# Editing an antibody Fv against ferrous iron uptake system protein A

The starting design is an antibody Fv whose heavy chain (HC) and light chain (LC) close around a loop of ferrous iron uptake system protein A from Flavobacteriales. All structures and binding changes here are computed, not measured.

Target, possibly one domain of the protein: MTLTVNKMKRGEKYLIKEVNTEMLPIKLLELGCLPGNEIKLVEIAPLGDPFYLIINDIHLAIRKEMGQYIEIEPCKSTTNE

Starting design: VH: QVQLQQSGAELVRPGTSVKISCKASGYDLTGYFIGWVKQRPGHGLEWIGDIIAFDGYTNYNEKFKGKATLTADTSSSTAYMQLSSLTSEDSAVYFCATSVDESIYWGQGTTLTVSS VL: DIQMTQSSSSFSVSLGDRTTITCKASEDVDKDVAWFQQKPGNAPRLLISGASNLQTGVPSRFSGSGSGKDYTLSITSLQTEDVATYYCQQTGSGPTTFGGGTKLEIK

Modelled complex:
Amino acid sequence: MTLTVNKMKRGEKYLIKEVNTEMLPIKLLELGCLPGNEIKLVEIAPLGDPFYLIINDIHLAIRKEMGQYIEIEPCKSTTNE
Amino acid sequence: QVQLQQSGAELVRPGTSVKISCKASGYDLTGYFIGWVKQRPGHGLEWIGDIIAFDGYTNYNEKFKGKATLTADTSSSTAYMQLSSLTSEDSAVYFCATSVDESIYWGQGTTLTVSS
Amino acid sequence: DIQMTQSSSSFSVSLGDRTTITCKASEDVDKDVAWFQQKPGNAPRLLISGASNLQTGVPSRFSGSGSGKDYTLSITSLQTEDVATYYCQQTGSGPTTFGGGTKLEIK
């Protein structure tokens, strides 16, 4: 089971684990949509698409079509790892 | 309390344009989406598009590109949908909606009648 | 685009009865299905998200289930306030789309 942006819970933070660089626009990669960066789901549009995200400190909206290509994992509770 | 108040019913001629407003209150519109839905009798519900007011990002159903234009004005807490080149197929009830804290809030609907 | 088909356009049911409304997607939507209730003159109301997640404030007599392409909304112990049209919605792929609606009426 692959956990992607499309399955994030609103308000929770995750880490980007892996991205499909062939399927994502280069602009998203340049904005920090890359492994190791923190990602948070802020809001969802009223009908379920698109998603308002914060990647590190960058605010952006992304459609579920692109979110499927961003694999994530839950953040660990400790910051010293 | 989160509320969305839409502008009143419109009766217009084919070939003209109309602008429907959706005024938000009870929250800060800036960080939230406003979505728009079309409803005709016998055709159910159709998603038109969404706008997030903080930077004007829009996401349209391809079927409505060129028909609908979404804008928002954070200073007046109002989102707008302009419908252009009106035909009888555009006669419908239009709803705006927003999602705040996992709840969906809807405007009361705006009836548009396009009549020759 | 994914089509959502509600095979029944209307049902007549008795108060207190159980009823089930079905919705079939043209492609697998991985439980990204919502159900809305709409009464005449009103905006739609979200009842169920994620195929089975009951929204806050929605009576527990409503429930949702399904996977893949096949989804259902169940209402147990039908009440007079449940007379409405019910729509399924997919958000799994492409533009979000709705079923054609199923109207419940009281016998």

Numbering is sequential along each chain, without an antibody scheme. Residues marked HC or LC are the binder's; unmarked contact partners are the target's.

The target loop from Ala45 to Pro50 lies at the center. Its Pro46 rests against HC Ala97, Ser99 and Ile104, while its Leu47 sits among HC Trp47, LC Thr96 and LC Phe98. HC Phe33 and CDR-H2 cover the neighboring strands, and LC Asp30 and Asp32 face target lysines. Each round is compared with the parent, the best design so far.

## Round 1: HC Asp50→Tyr and Ile52→Asn

In CDR-H2, HC Asp50 lies against target Ala45 and Pro50, and HC Ile52 against Tyr52. Predicted affinity decreases sharply, and no reliable pose emerges. The tyrosine may crowd the loop, or the asparagine may give up useful nonpolar contact.

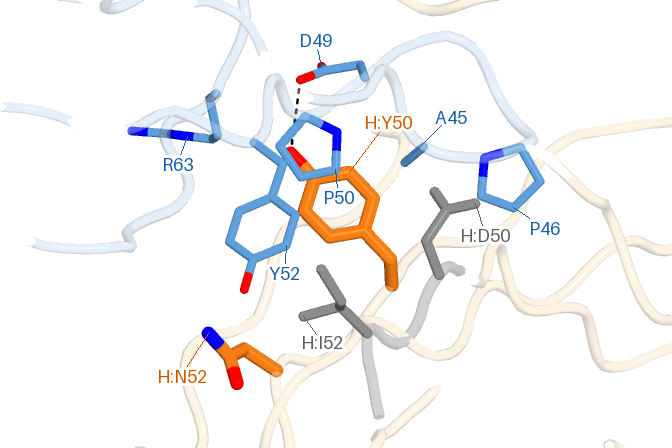
HC Asp50→Tyr and Ile52→Asn near target Ala45, Pro50 and Tyr52, with old side chains gray, new ones orange and target residues blue. In every panel, a dashed line is a polar contact in that particular model; the description keeps to bonds found in a majority of the models.

## Round 2: HC Ser99→Leu

HC Ser99, in CDR-H3, touches target Pro46. With leucine there, predicted affinity decreases steeply and the complex cannot be placed with confidence. A branched side chain with no polar group may fit poorly beside the loop's backbone.

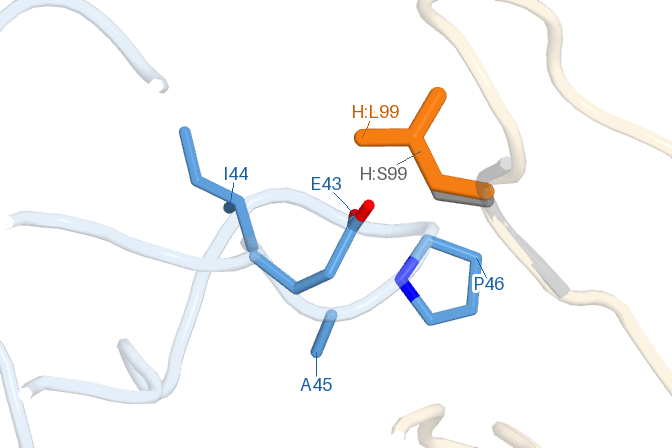
HC Ser99→Leu, laid onto the parent's pose, near target Glu43 to Pro46.

## Round 3: HC Ile52→Leu

This edit exchanges the isoleucine against target Tyr52 for its isomer. Predicted affinity increases, and the variant becomes the parent. Leucine has the same partner, so the contacts do not explain the gain; moving the branch point may improve the fit against the ring.

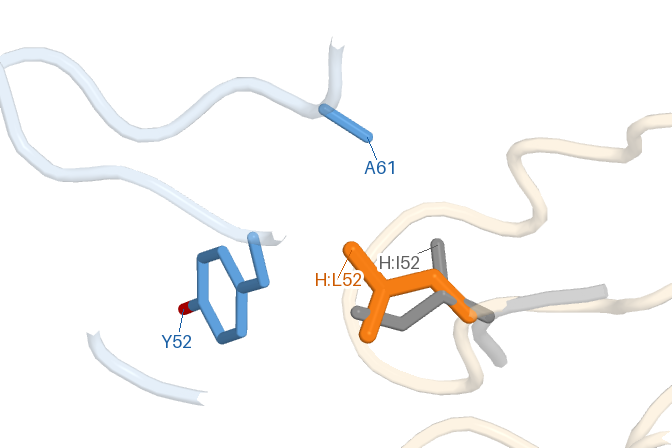
HC Ile52→Leu beside target Tyr52 and Ala61.

## Round 4: HC Ser99→Arg

In this parent, HC Ser99 touches target Pro46 and hydrogen-bonds to Arg10. Arginine leaves predicted affinity about the same and is not kept. It lies along Ile44 and Pro46 and bonds to the backbone of Ala45 and Pro46. HC Asp101 gains a salt bridge to Arg10, while HC Glu102 loses contact with that residue. Gains and losses may cancel, but length alone is evidently no obstacle here.

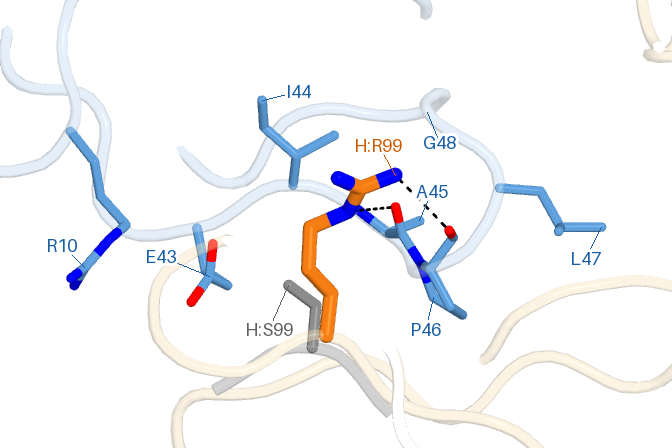
HC Ser99→Arg with target Arg10 and Glu43 to Gly48.

## Round 5: HC Asp28→Thr, HC Ser99→Arg and LC Thr96→Gln

HC Asp28 has no lasting target contact, HC Ser99 meets Arg10 and Pro46, and LC Thr96 touches Leu47. Together the edits increase predicted affinity, and all three carry forward.

HC Arg99 again bonds to the loop backbone and also reaches Glu43, while HC Asp101 engages Arg10 and Glu43. LC Gln96 keeps Leu47 and adds a hydrogen bond to the Asp49 backbone. HC Thr28 stays clear of the target. Since arginine alone was neutral, the gain probably needs at least one companion edit, plausibly the longer glutamine.

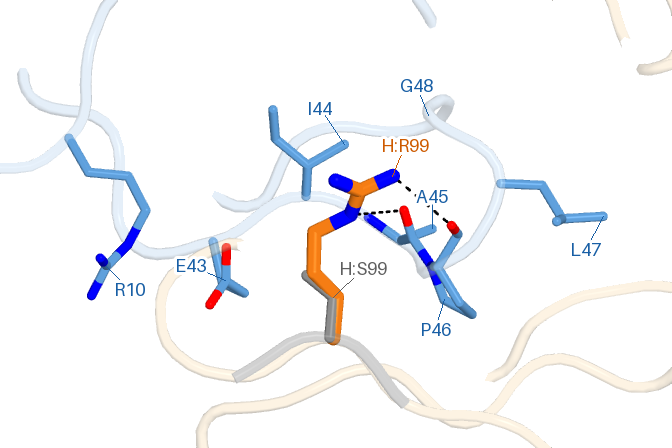
HC Ser99→Arg alongside target Arg10, Glu43, Ile44, Ala45 and Pro46.

## Round 6: HC Gly35→Lys and LC Gly94→Lys

HC Gly35 grazes target Pro46, and LC Gly94 grazes Asp49 and Arg63. The result is a large decrease in predicted affinity, with no dependable pose. Either site may lack room for lysine, and Arg63 could repel the new LC charge.

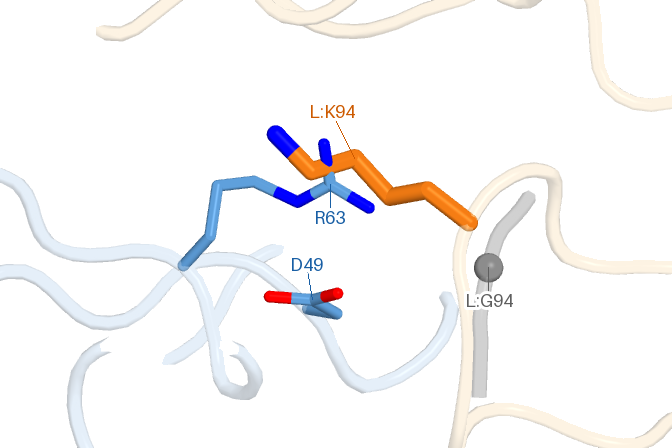
LC Gly94→Lys, laid onto the parent's pose, near target Asp49 and Arg63.

## Round 7: HC Glu102→Asn

HC Glu102 only brushes target Glu43. Predicted affinity holds steady, and the parent stays. Asparagine makes glancing contact with Arg10 and Glu43, suggesting a peripheral position whose charge matters little.

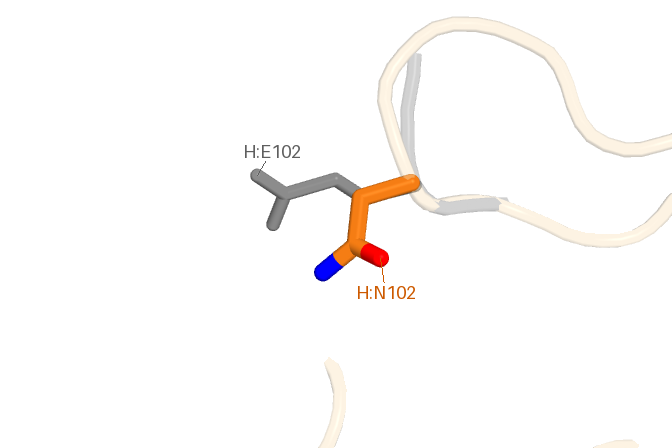
HC Glu102→Asn, with no target residue close enough to draw.

## Round 8: HC Asp101→Glu, HC Glu102→Val and LC Asp32→Trp

HC Asp101 forms a salt bridge with target Arg10 and a backbone hydrogen bond to Glu43, despite their like charges. HC Glu102 is marginal, and LC Asp32 pairs with Lys7 and Lys64. Predicted affinity decreases greatly, leaving the pose uncertain. Putting a bulky neutral ring between lysines is a likely cause, though the HC edits may contribute.

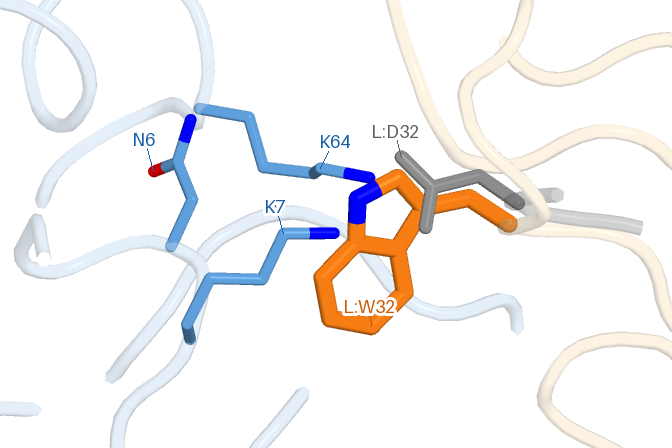
LC Asp32→Trp, laid onto the parent's pose, near target Asn6, Lys7 and Lys64.

## Round 9: LC Thr91→Val and Gly92→Asp

In CDR-L3, LC Thr91 touches target Gly48 and bonds to Lys64 through both side chain and backbone; LC Gly92 skims Lys64. Predicted affinity is essentially unchanged, so neither edit is retained. Valine loses the side-chain bond but keeps the backbone one and adds contact with Asp49. The aspartate forms no salt bridge, a reminder that nearby opposite charges need not pair.

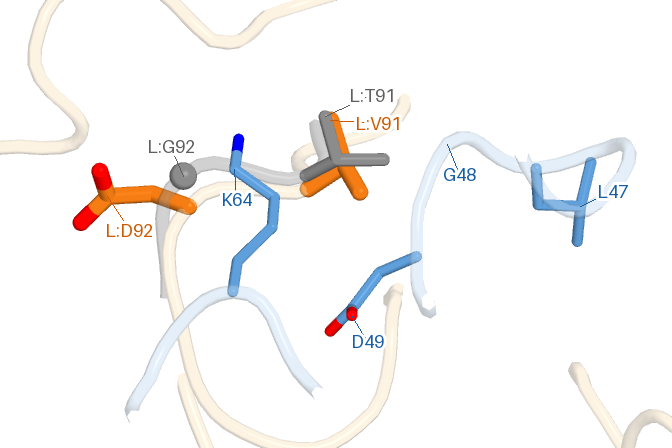
LC Thr91→Val and Gly92→Asp near target Gly48, Asp49 and Lys64.

## Round 10: HC Tyr32→Arg and Ile104→His

HC Tyr32 rests on target Glu43, and HC Ile104 on Pro46. The pair makes no clear difference to predicted affinity and is set aside. HC Arg32 and Arg99 both form salt bridges with Glu43, and HC His104 bonds to the Pro46 backbone. However, HC Arg99 releases Ala45 and Pro46, so the new bonds may simply replace old ones.

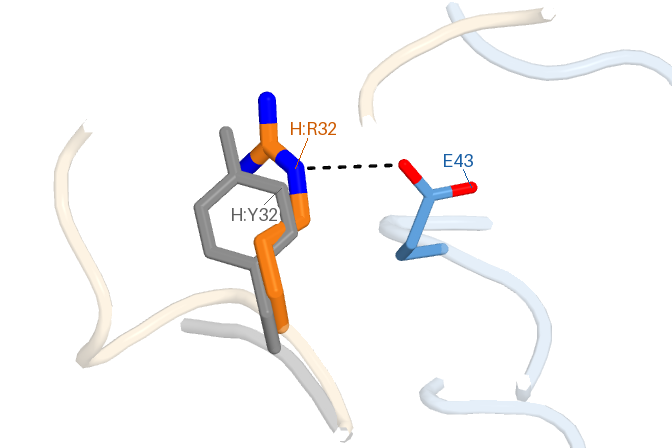
HC Tyr32→Arg beside target Glu43.

## Round 11: HC Tyr32→His and LC Thr91→Ser

HC Tyr32 contacts target Glu43, while LC Thr91 meets Gly48 and Lys64. Predicted affinity increases, making this the new parent. HC His32 stays against Glu43 and adds a hydrogen bond. LC Ser91 preserves threonine's contacts, and LC Phe36 now reaches Leu47. Histidine may suit the carboxylate, and the smaller serine may let the loop settle deeper, but neither effect is isolated.

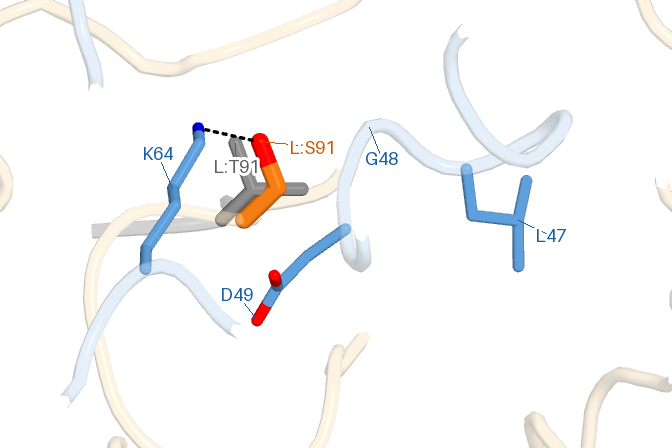
LC Thr91→Ser near target Leu47, Gly48, Asp49 and Lys64.

## Round 12: HC Gly31→Ala, Phe33→Tyr and Leu52→Arg

HC Gly31 lightly touches target Val42, Glu43 and Tyr52. HC Phe33 spans Ile44, Ala45, Pro50, Phe51 and Tyr52, and HC Leu52 also meets Tyr52. A steep decrease in predicted affinity follows.

Alanine's contacts remain faint, tyrosine bonds to the Phe51 backbone, and arginine to the Leu60 backbone. Yet HC Asp50 loses Pro50, HC Asn59 no longer lies against Arg63, and LC Phe36 loses Leu47. Extra bulk and polarity may disturb the fit more than the added bonds repay.

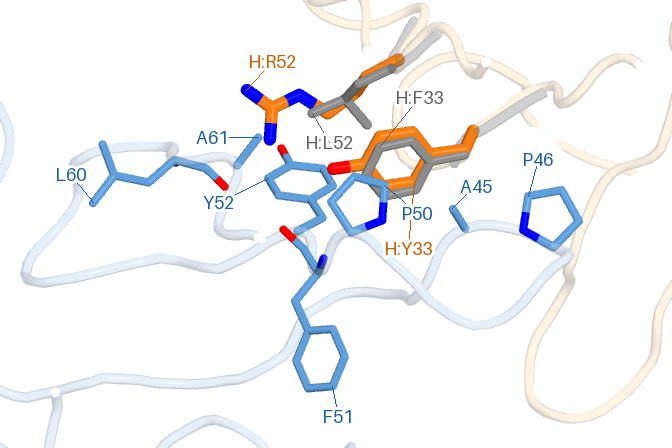
HC Phe33→Tyr and Leu52→Arg near target Pro50, Phe51, Tyr52, Leu60 and Ala61.

## Round 13: HC Arg99→Gln and LC Asp32→Gly

HC Arg99 runs along target Glu43 to Pro46, and LC Asp32 bridges Lys7 and Lys64. Predicted affinity decreases markedly. Glutamine still bonds to the target backbone and reaches Arg10, but HC Asp101 loses its salt bridge there. Glycine makes no stable contact. The lost charge pairs probably account for much of the drop.

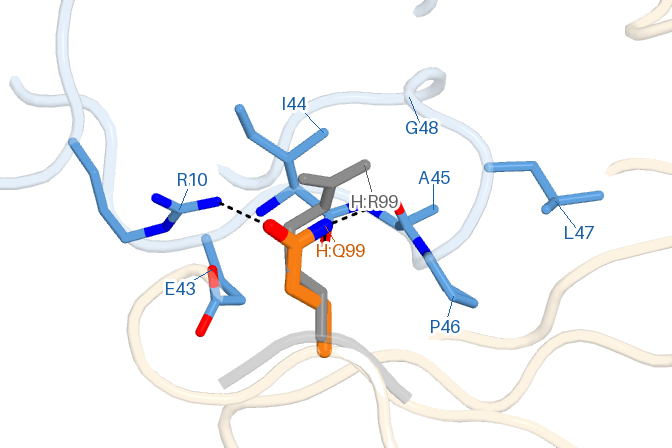
HC Arg99→Gln with target Arg10, Ile44, Ala45 and Pro46.

## Round 14: HC Phe54→Tyr and Tyr57→Glu

HC Phe54 covers target Tyr52 and His59, and HC Tyr57 touches Ala61. Predicted affinity barely moves, and the parent stands. Both replacements keep those contacts, with tyrosine bonding to His59 and glutamate to the Ala61 backbone. HC Asn59 loses its hydrogen bond to Arg63, which may offset them.

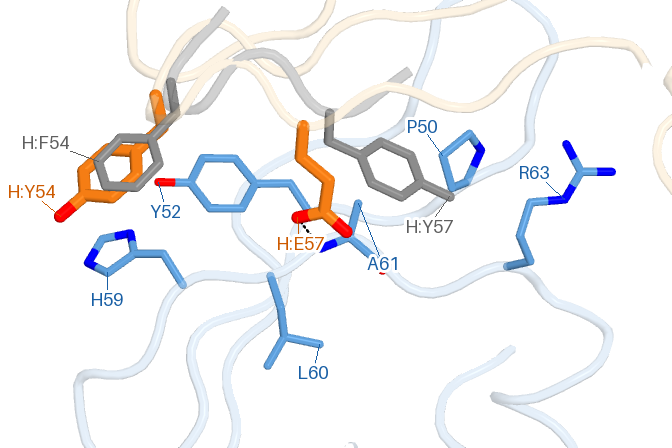
HC Phe54→Tyr and Tyr57→Glu near target Tyr52, His59, Ala61 and Arg63.

## Round 15: HC Phe33→Ser, HC Asp101→Asn and LC Ser91→Lys

HC Phe33 covers the patch from target Ile44 to Tyr52, HC Asp101 holds Arg10 and Glu43, and LC Ser91 meets Gly48 and Lys64. Here predicted affinity decreases heavily, and no convincing pose remains. Removing the ring, neutralizing the acid or placing lysine beside lysine could each be responsible.

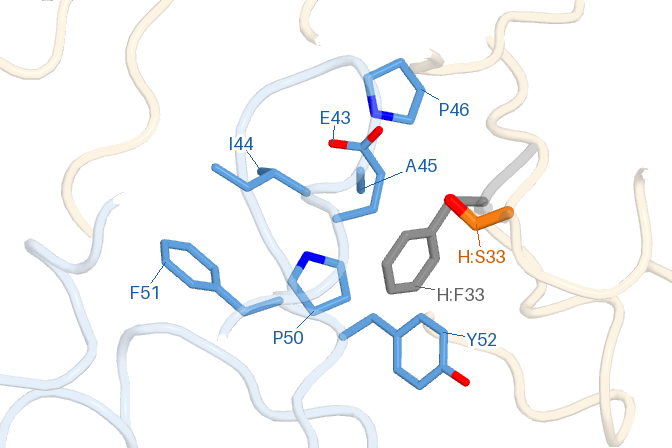
HC Phe33→Ser, laid onto the parent's pose, near target Ile44, Ala45, Pro50, Phe51 and Tyr52.

## Round 16: HC Arg99→Ala, LC Asp32→Asn and LC Ser91→Asn

HC Arg99 grips the target's loop backbone, LC Asp32 pairs with Lys7 and Lys64, and LC Ser91 contacts Gly48 and Lys64. Predicted affinity decreases by a wide margin.

The binder shifts. HC Ala99 merely brushes Tyr52, LC Asn32 drifts toward Arg10 and Ile44, and HC His32 leaves Glu43. LC Asn91 bonds to the backbone of Ala45 and Gly48, but in a less favorable pose. Losing anchors on both chains probably lets the Fv slide.

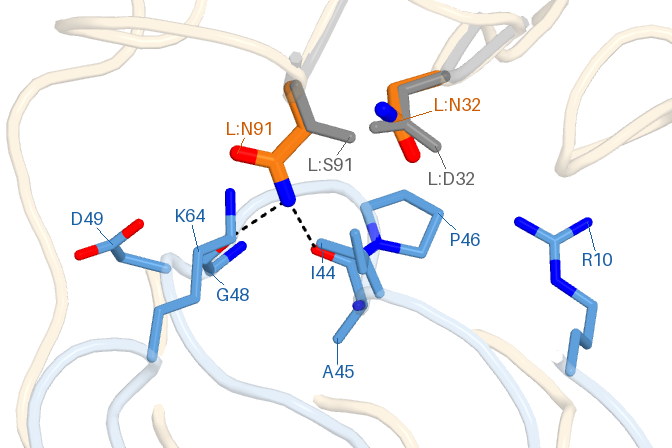
LC Ser91→Asn and Asp32→Asn, with the parent laid onto the new pose, near target Arg10, Ile44, Ala45, Gly48 and Lys64.

## Round 17: HC Phe54→Gly and LC Ser91→Thr

HC Phe54 lies on target Tyr52 and His59; LC Ser91 meets Gly48 and Lys64. Predicted affinity decreases, so the parent is retained. Glycine gives up the ring's contacts. Threonine keeps serine's partners, but LC Phe36 and Gln89 no longer press on Leu47. Either change could matter, and the latter fits the idea that serine helps seat the loop.

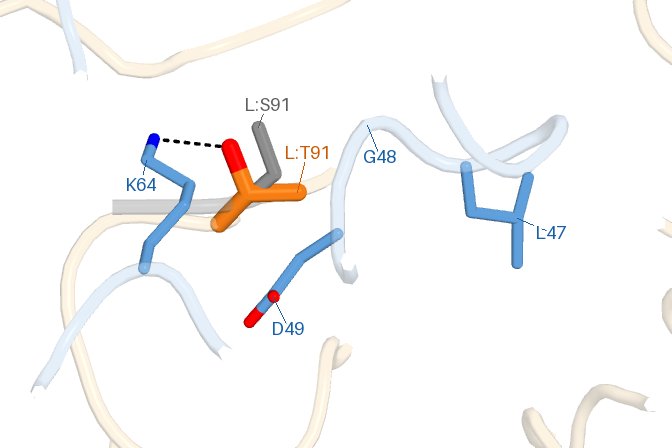
LC Ser91→Thr near target Leu47, Gly48 and Lys64.

## Round 18: HC Phe33→Asn, HC Asn59→Ser and LC Asp32→Asn

HC Phe33 spans target Ile44 to Tyr52, HC Asn59 bonds to Arg63, and LC Asp32 pairs with Lys7 and Lys64. The decrease in predicted affinity is large. HC Asn33 loses Ile44, Pro50 and Phe51, and HC Ser59 trades Arg63 for Pro50. LC Asn32 hydrogen-bonds to Lys64 but cannot form salt bridges. New CDR-L3 bonds to Glu65 apparently fail to compensate.

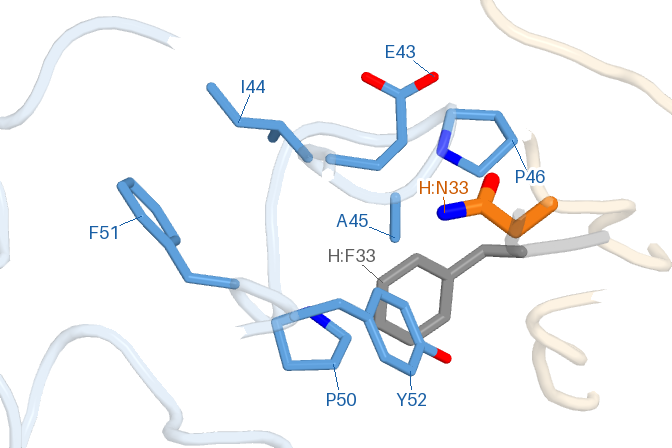
HC Phe33→Asn near target Ile44, Ala45, Pro46, Pro50, Phe51 and Tyr52.

## The final design

The best design comes from round 11. It carries HC Asp28→Thr, Tyr32→His, Ile52→Leu and Ser99→Arg, with LC Thr91→Ser and Thr96→Gln. Its predicted affinity is far above the start's, and its interface is modelled with confidence.

Final design: VH: QVQLQQSGAELVRPGTSVKISCKASGYTLTGHFIGWVKQRPGHGLEWIGDILAFDGYTNYNEKFKGKATLTADTSSSTAYMQLSSLTSEDSAVYFCATRVDESIYWGQGTTLTVSS VL: DIQMTQSSSSFSVSLGDRTTITCKASEDVDKDVAWFQQKPGNAPRLLISGASNLQTGVPSRFSGSGSGKDYTLSITSLQTEDVATYYCQQSGSGPQTFGGGTKLEIK

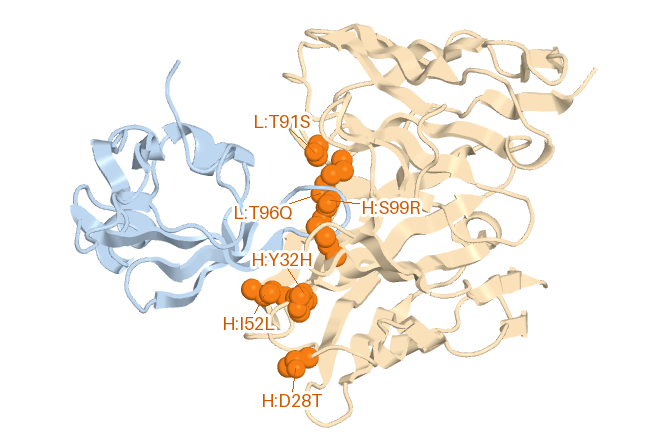
The final complex, with the target pale blue, the binder pale orange and side chains that differ from the start as orange spheres.

## What this target wants

The predictions favor enclosing the target's loop. Leu47 takes an aromatic pocket of HC Trp47, LC Phe36 and LC Phe98, while Pro46 rests on HC Ala97 and Ile104. Long polar side chains, HC Arg99 and LC Gln96, reach the loop's backbone. On the strands, the favored cover is nonpolar: HC Phe33, leucine at HC position 52 and an aromatic ring at HC position 54.

Around this core, the predictions favor acids at LC positions 30 and 32 for the target's lysines, HC Asp101 for Arg10, HC His32 for Glu43 and a small hydroxyl at LC position 91 for Lys64. Most of these preferences come from combined edits and remain inferences.

Avoid leucine at HC position 99, and be wary of replacing HC Phe33 or LC Asp32, or of adding bulk at HC positions 35 and 50 or LC position 94. Every variant with one of these changes has much lower predicted affinity. New hydrogen bonds seem to help only when the surrounding fit survives.